# A minibinder against an Xre/MbcA/ParS-like antitoxin domain

The target was an antitoxin Xre/MbcA/ParS-like toxin-binding domain-containing protein from Pseudomonadota.

Target sequence: MNQPLFNTVSDDYIGFHKEGVKKVVNFLNFHNNEVSKATGQTVKSIRYDERMPRELKERLEEIGNLINLTANYFQGDLEKTTLWFNTRNPLLGDMSPKEMIAFGRYEKLRKFILNAISGIKP

Starting binder sequence: MDTSKLSKEQKEVLKLLKKKSVDEVVKIVKAAYPNKKDLKKFVKDLDKAADFLMDMPFLSKKEQKIIRMLLQVVFELDIYLDE

Folding the sequences together gives this model.
């Protein structure tokens, strides 16, 4: 389904819609402590099976959608997307996008990415 | 960086980060708040202070580093509190 304004829905480049939200964790190379801070879940509540907490799933889906939008901006280049998420950026207070998510600042990162995408011609 | 809205204790953490590592500051904060309920409240307020500082305009590279170190302190203390 196309989203005509700013292309806020993209292809599932990292595969989390089909294969589950663990694909998001694997893309970021997060340990449980980082997942805990990023999602607001305690370490002991983190699980990826059918008993996964709804809030954990929802937070990881939001992050995964943001990664997919970024990958779409890079024309599906996952290596470039991975590099960008791991590179410190002066416009993000000299933090990487991965660090922003790990410190629980995904909403600030989301706003940054959406603004950057909206300011770039198609 | 305008720290006037931060508590005295929060300002002390920033001062320590100018001279000490994240690990050293984590140890100092744990020692200052041995009761985990008190520590949890302090860490929650410290996290809000970090958020406020991140939104300030015209931060120098040195100030950005201090804020990143502060976020790391909060991260490490949250791990400790979750144990």
């Amino acid at each position: 389904m196309n989203q005509p304004l700013f292309n806020t829905v993209s292809d599932d480049y990292i595969g989390f819609h089909k294969e589950g939200v663990k694909k998001v964790v694997n893309f970021l190379n997060f340990h449980n402590n980082e997942v805990s801070k990023a999602t607001g879940q305690t370490v002991k509540s983190i699980r990826y099976d059918e008993r996964m907490p709804r809030e954990l799933k929802e937070r990881l889906e939001e992050i995964g959608n943001l990664i997919n939008l970024t990958a779409n901006y890079f024309q599906g280049d996952l290596e470039k997307t991975t590099l960008w998420f791991n590179t410190r950026n002066p416009l993000l207070g000299d933090m990487s996008p991965k660090e922003m998510i790990a410190f629980g600042r995904y909403e600030k990162l989301r706003k940054f990415i959406l603004n950057a995408i909206s300011g770039i011609k198609p | 960086m305008d720290t006037s809205k931060l508590s005295k204790e929060q300002k002390e953490v920033l001062k320590l980060l100018k001279k000490k590592s994240v690990d050293e500051v984590v140890k100092i904060v744990k020692a200052a708040y041995p009761n985990k309920k008190d520590l949890k409240k302090f860490v929650k307020d410290l996290d809000k202070a970090a958020d406020f500082l991140m939104d300030m305009p015209f931060l120098s590279k040195k100030e950005q580093k201090i804020i990143r170190m502060l976020l790391q302190v909060v991260f490490e203390l949250d791990i400790y509190l979750d144990e």

Every structure and binding outcome described here was computed, and none came from a measurement.

## The binder helices facing target R105

The first variant carried A50W in binder helix 3, where the alanine had only grazed target R105. Predicted affinity decreased sharply, and the binder could no longer be placed reliably on the target. There was probably too little room beside the arginine for an indole ring.

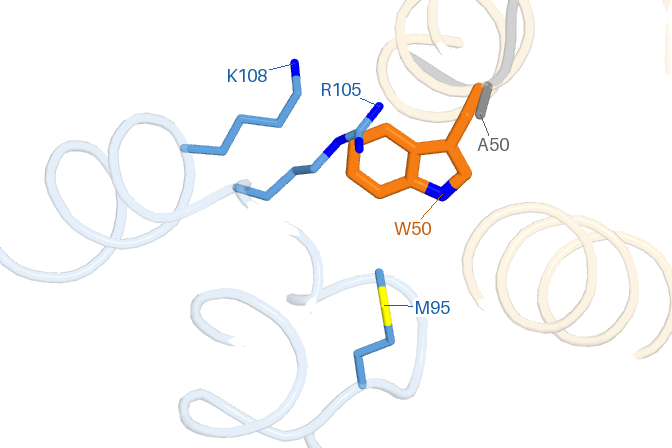
Binder A50W laid onto the earlier pose near target M95, R105 and K108, with the old side chain gray, the new one orange and target residues blue. The close-ups each come from a single predicted structure, whose polar contacts are dashed; the text goes by what most predictions agree on, which may be fewer bonds.

R68E and L71M came together in helix 4. Binder R68 had rested against target R88 and M95 and held D94 through a salt bridge and a backbone hydrogen bond, while binder L71 had lain against target M95, F103 and R105. The pair was predicted to destabilize the complex greatly, leaving no dependable binding arrangement. A carboxylate facing target D94 was a plausible cause, although the methionine may have contributed.

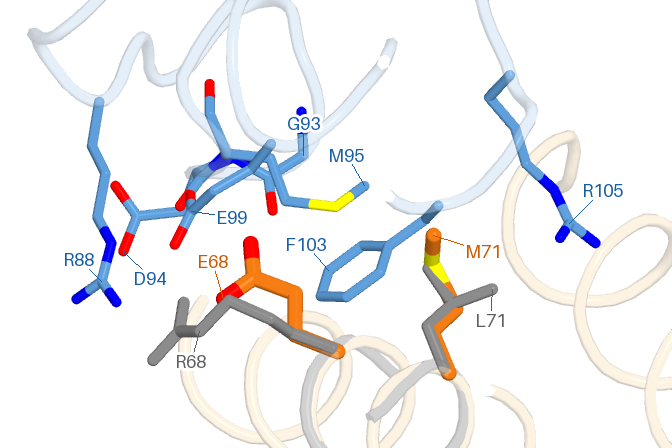
Binder R68E and L71M laid onto the earlier pose, near target R88, D94, M95, F103 and R105.

The next variant combined D47K and M54V. Binder D47 had formed salt bridges with target K37 and R105, plus a backbone hydrogen bond to R105, and binder M54 had touched target M100, R105 and K108. A large decrease in predicted affinity followed, with no trustworthy docked structure. Lysine probably met repulsion from the basic target residues, and valine may have lacked methionine's reach.

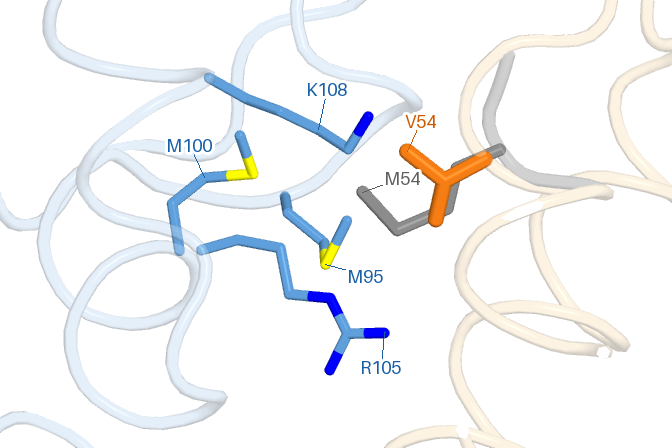
Binder M54V laid onto the earlier pose, beside target M95, M100, R105 and K108.

## The target's loops and methionine patch

Q64G and D82S altered opposite ends of helix 4. Binder Q64 had leaned on target G93, while binder D82 had touched target T42 and hydrogen-bonded to the backbone of target V43. Predicted affinity fell steeply. The glycine only brushed G93, the serine made no lasting contact, and binder L71 parted from target R105. Shortening both side chains may have loosened both ends of the helix.

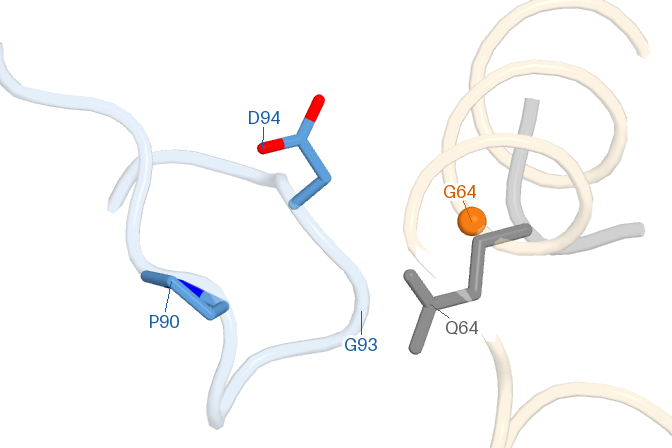
Binder Q64G beside target P90, G93 and D94.

M54F alone replaced the binder methionine that lay against target M100, R105 and K108. It was predicted to destabilize the complex. The ring kept M100 and K108 and reached target L92 and M95, but neither it nor binder L71 now touched R105. A rigid ring perhaps fitted less comfortably than a flexible chain, despite the added hydrophobic contact.

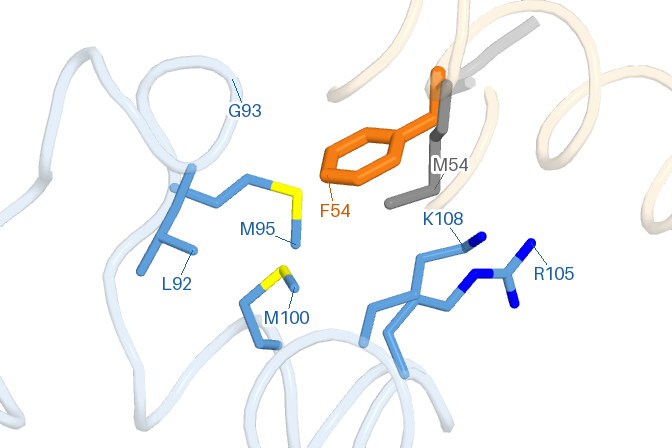
Binder M54F among target L92, M95, M100, R105 and K108.

Q64F and D82H changed the binder residues that met target G93 at one end and target T42 and V43 at the other. The result was a large loss of predicted affinity. Phenylalanine still lay against G93, but histidine found no steady partner, while binder M54 lost target M100 and binder L71 lost target R105. Either the missing carboxylate or the bulky ring could have shifted the binder.

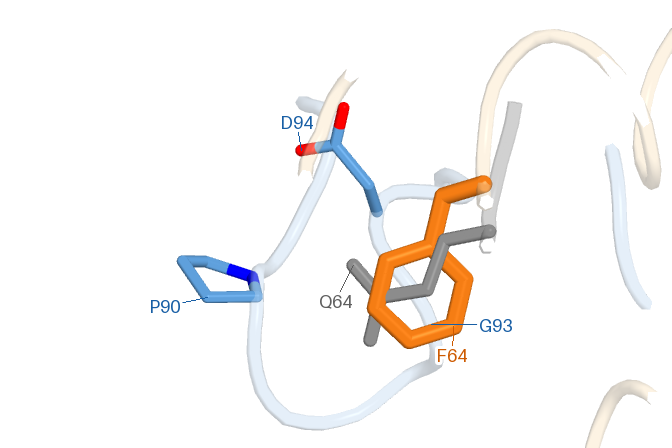
Binder Q64F beside target P90, G93 and D94.

L71P was paired with D78E. The binder's leucine had sat against target M95, F103 and R105, and its aspartate had formed a salt bridge with target K37. This variant was predicted to destabilize the complex severely, and its position on the target was uncertain. Proline lacks the amide hydrogen that a helix needs, making it a natural suspect, but the longer acid could not be cleared.

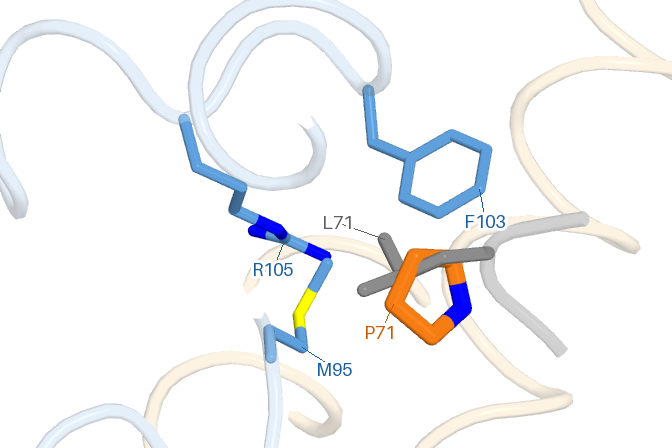
Binder L71P beside target M95, F103 and R105.

M54Y put tyrosine in place of the binder methionine next to target M100, R105 and K108. Predicted affinity was essentially unchanged, and methionine was retained. Like phenylalanine, tyrosine touched target L92, M95, M100 and K108, but this time binder L71 stayed against R105. The hydroxyl may have made a ring more acceptable beside charged residues, although no hydrogen bond appeared to support that idea.

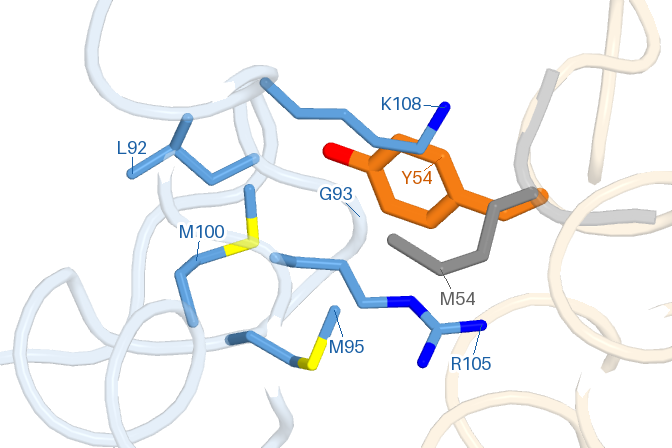
Binder M54Y among target L92, M95, M100, R105 and K108.

L71K and D82Y replaced the binder leucine facing target M95, F103 and R105 and the aspartate facing target T42 and V43. Predicted affinity decreased greatly, and no convincing complex emerged. Lysine would have brought a positive charge into a largely nonpolar site beside an arginine, while tyrosine removed the carboxylate next to the target backbone. Either might have sufficed.

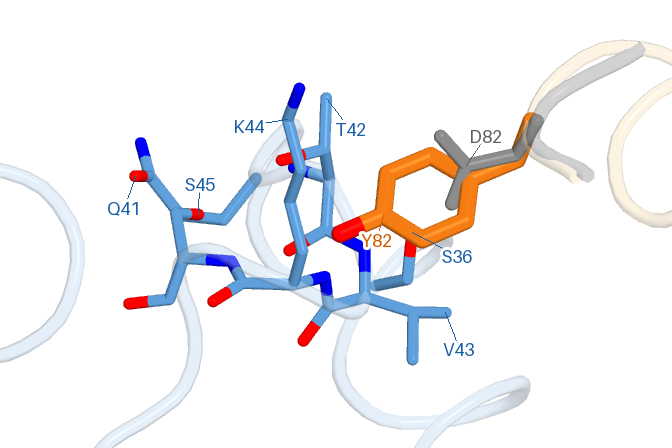
Binder D82Y laid onto the earlier pose, near target S36, T42, V43 and K44.

D82E lengthened that same binder aspartate, beside target T42 and V43, by one methylene group. It was predicted neither to stabilize nor to destabilize the complex appreciably, so the starting sequence remained the working design. Glutamate preserved both the T42 contact and the hydrogen bond to the V43 backbone, suggesting that this site accepted an acid of either length.

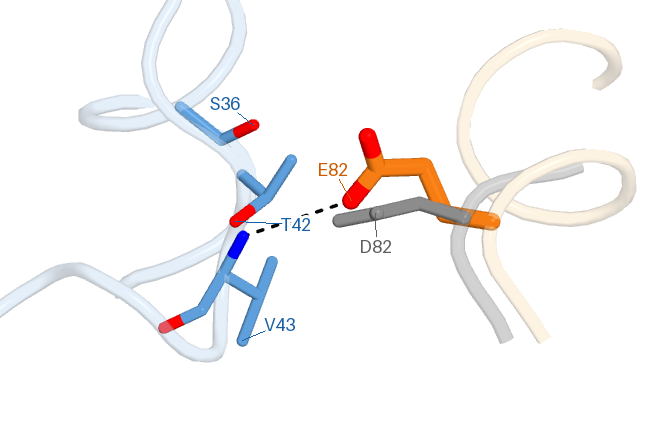
Binder D82E beside target S36, T42 and V43.

## Outlying positions and the binder's acidic side chains

K18E in binder helix 1 was combined with E76D in helix 4. Neither original residue had been in steady contact with the target. Predicted affinity increased, and this variant became the working design. The new residues made no steady contact either, and binder L71 lost its contact with target R105, so the contacts did not explain the gain. A more negative binder might have suited the basic target surface, but the two substitutions were never separated.

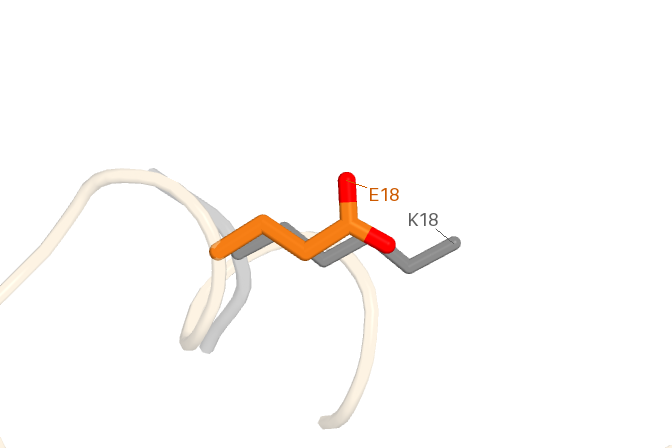
Binder K18E, with no target residue close enough to be drawn.

D82E was then made in the new working design, where the binder aspartate still met target T42 and the backbone of V43. Predicted affinity held about level, and the substitution was not kept. Glutamate touched T42 but lacked the hydrogen bond, which suggested that this bond was not essential.

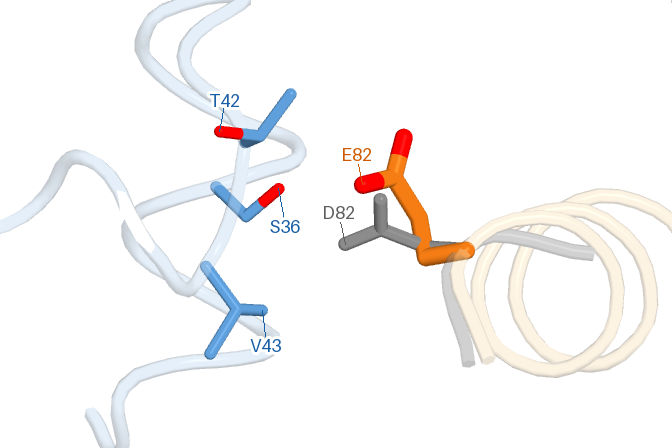
Binder D82E with target S36, T42 and V43.

A50S and D78E followed, at the binder alanine that skimmed target R105 and the aspartate paired with target K37. Together they were predicted to destabilize the complex strongly, and the binder had no well-defined placement. Serine may have weakened helix 3 or put a hydroxyl in a tight space, and glutamate may have misplaced the charge. Both variants containing D78E fared badly, but each carried another substitution.

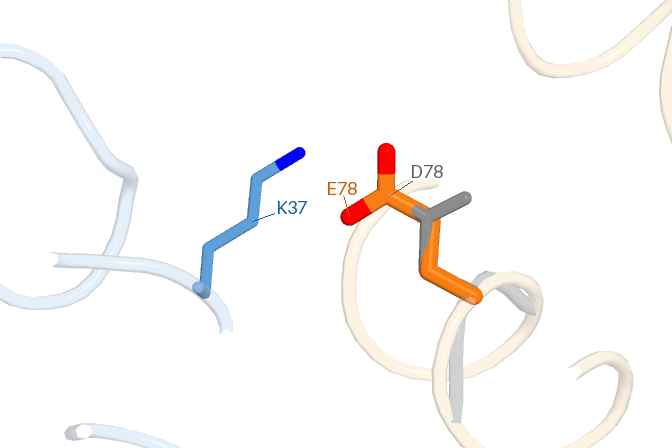
Binder D78E laid onto the earlier pose, beside target K37.

## Helix 4 and its neighbors, from target D94 to N33

D51S was combined with L71Y. In the working design, binder D51 formed salt bridges with target R105 and K108, and binder L71 touched target M95 and F103. Predicted affinity dropped sharply. Tyrosine kept the leucine's partners and also touched and hydrogen-bonded to R105, which the serine scarcely reached. That arginine gained a salt bridge with binder D55 but lost its bonds to binder D47, and binder M54 left target K108. The new interactions apparently could not repay the disruption of the original charged network.

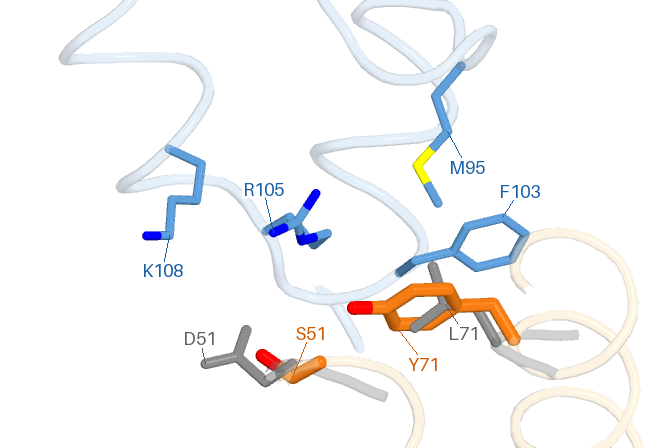
Binder L71Y and D51S with target M95, F103, R105 and K108.

Q64N shortened the binder glutamine, which by then lay against target G93 and D94. The substitution was predicted to stabilize the complex and was carried forward. Asparagine kept both contacts and added a hydrogen bond to D94, although binder R68 lost its salt bridge to that residue. The shorter amide probably sat at a better distance from the target loop.

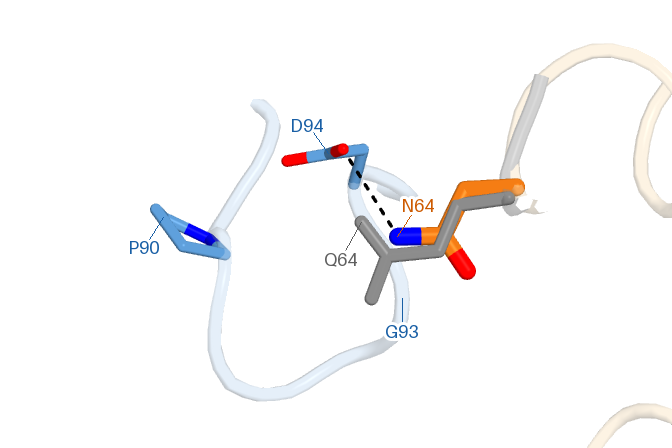
Binder Q64N beside target P90, G93 and D94.

D47M and L71E came next. Binder D47 had bridged target K37 and R105, and binder L71 touched target M95, F103 and, once more, R105. There was a large decrease in predicted affinity, and the modelled arrangement was unreliable. The likely reason was a double mismatch, with a nonpolar chain between basic residues and a carboxylate against a hydrophobic patch, though neither was tested alone.

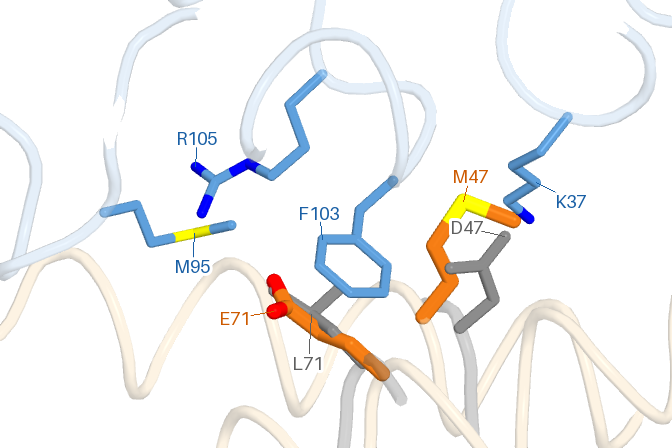
Binder L71E and D47M with target K37, M95, F103 and R105.

Another variant joined M54K with F75Y. Binder M54 now contacted target M95, M100, R105 and K108, while binder F75 nestled among target N33, E34, K37 and F103. The combination was predicted to destabilize the complex greatly, and no credible binding mode remained. Lysine was probably repelled by R105 and K108, and the added hydroxyl may have crowded the phenylalanine's site.

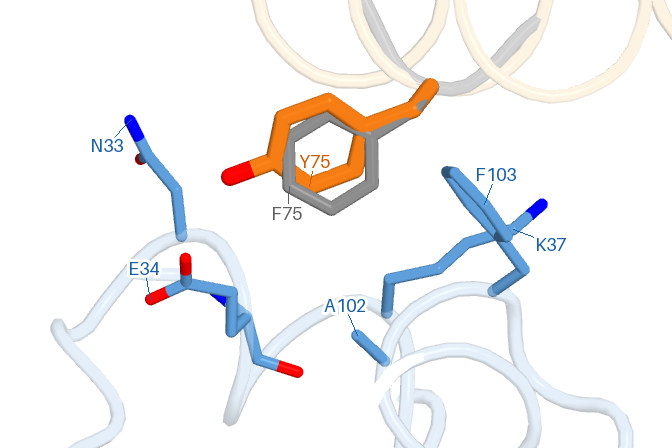
Binder F75Y laid onto the earlier pose, among target N33, E34, K37 and F103.

V43A and I79V each trimmed a binder side chain. The binder's own V43, in helix 3, had made no steady target contact, and I79 had touched target N33. Predicted affinity increased, and both substitutions entered the working design. Binder A43 stayed out of contact and V79 still met N33, so the contacts offered no explanation. A subtle change in how the binder's helices settled together was one possibility.

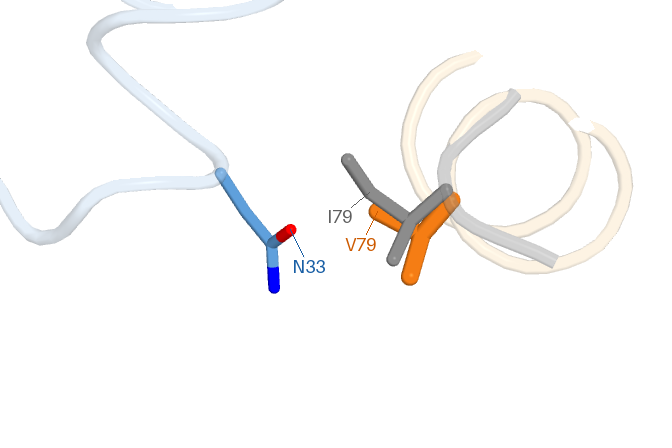
Binder I79V beside target N33.

## The interface as a whole

The best design carried K18E, V43A, Q64N, E76D and I79V. Its predicted affinity was far higher than that of the starting binder, and its interface was modelled with confidence.

Final binder sequence: MDTSKLSKEQKEVLKLLEKKSVDEVVKIVKAAYPNKKDLKKFAKDLDKAADFLMDMPFLSKKENKIIRMLLQVVFDLDVYLDE

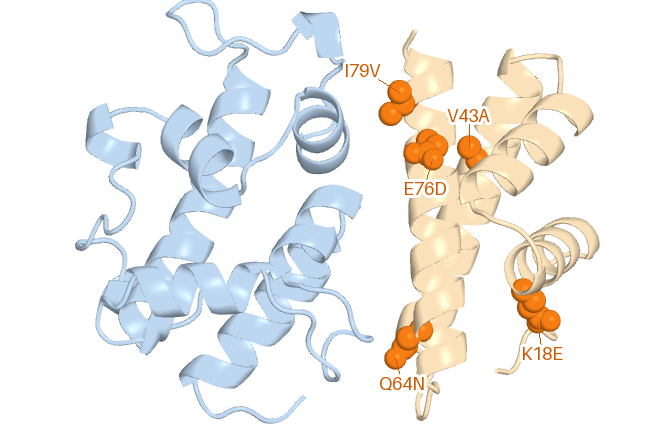
The final complex, with the target pale blue, the binder pale orange and the side chains that differ from the start as orange spheres.

The predictions favored an acidic face on binder helix 3, with D47 pairing with target K37 and R105, D51 with R105 and K108, and D55 with K108. Beside it they favored a nonpolar center, in which binder M54, L71 and F75 covered target M95, M100 and F103. Position 54 accepted methionine or tyrosine better than phenylalanine, and alanine remained the preferred residue at position 50.

Along helix 4, the favored binder residues were asparagine at 64 and arginine at 68 against the target's D94 loop, glutamine at 72 on target F103, aspartate at 78 for target K37, valine at 79 by target N33, and either acid at 82 by target T42. Of the retained substitutions, only Q64N was shown to raise predicted affinity on its own.

The predictions disfavored tryptophan at binder position 50. They also went against variants with a positive charge at 47 or 54, an acid at 68, a charge or proline at 71, or no acid at 47, 51 or 82. Those warnings came from paired substitutions, so they rested partly on chemical reasoning. Overall, the modelled complex gained when the charged network and nonpolar center were left intact and modest changes were made around them.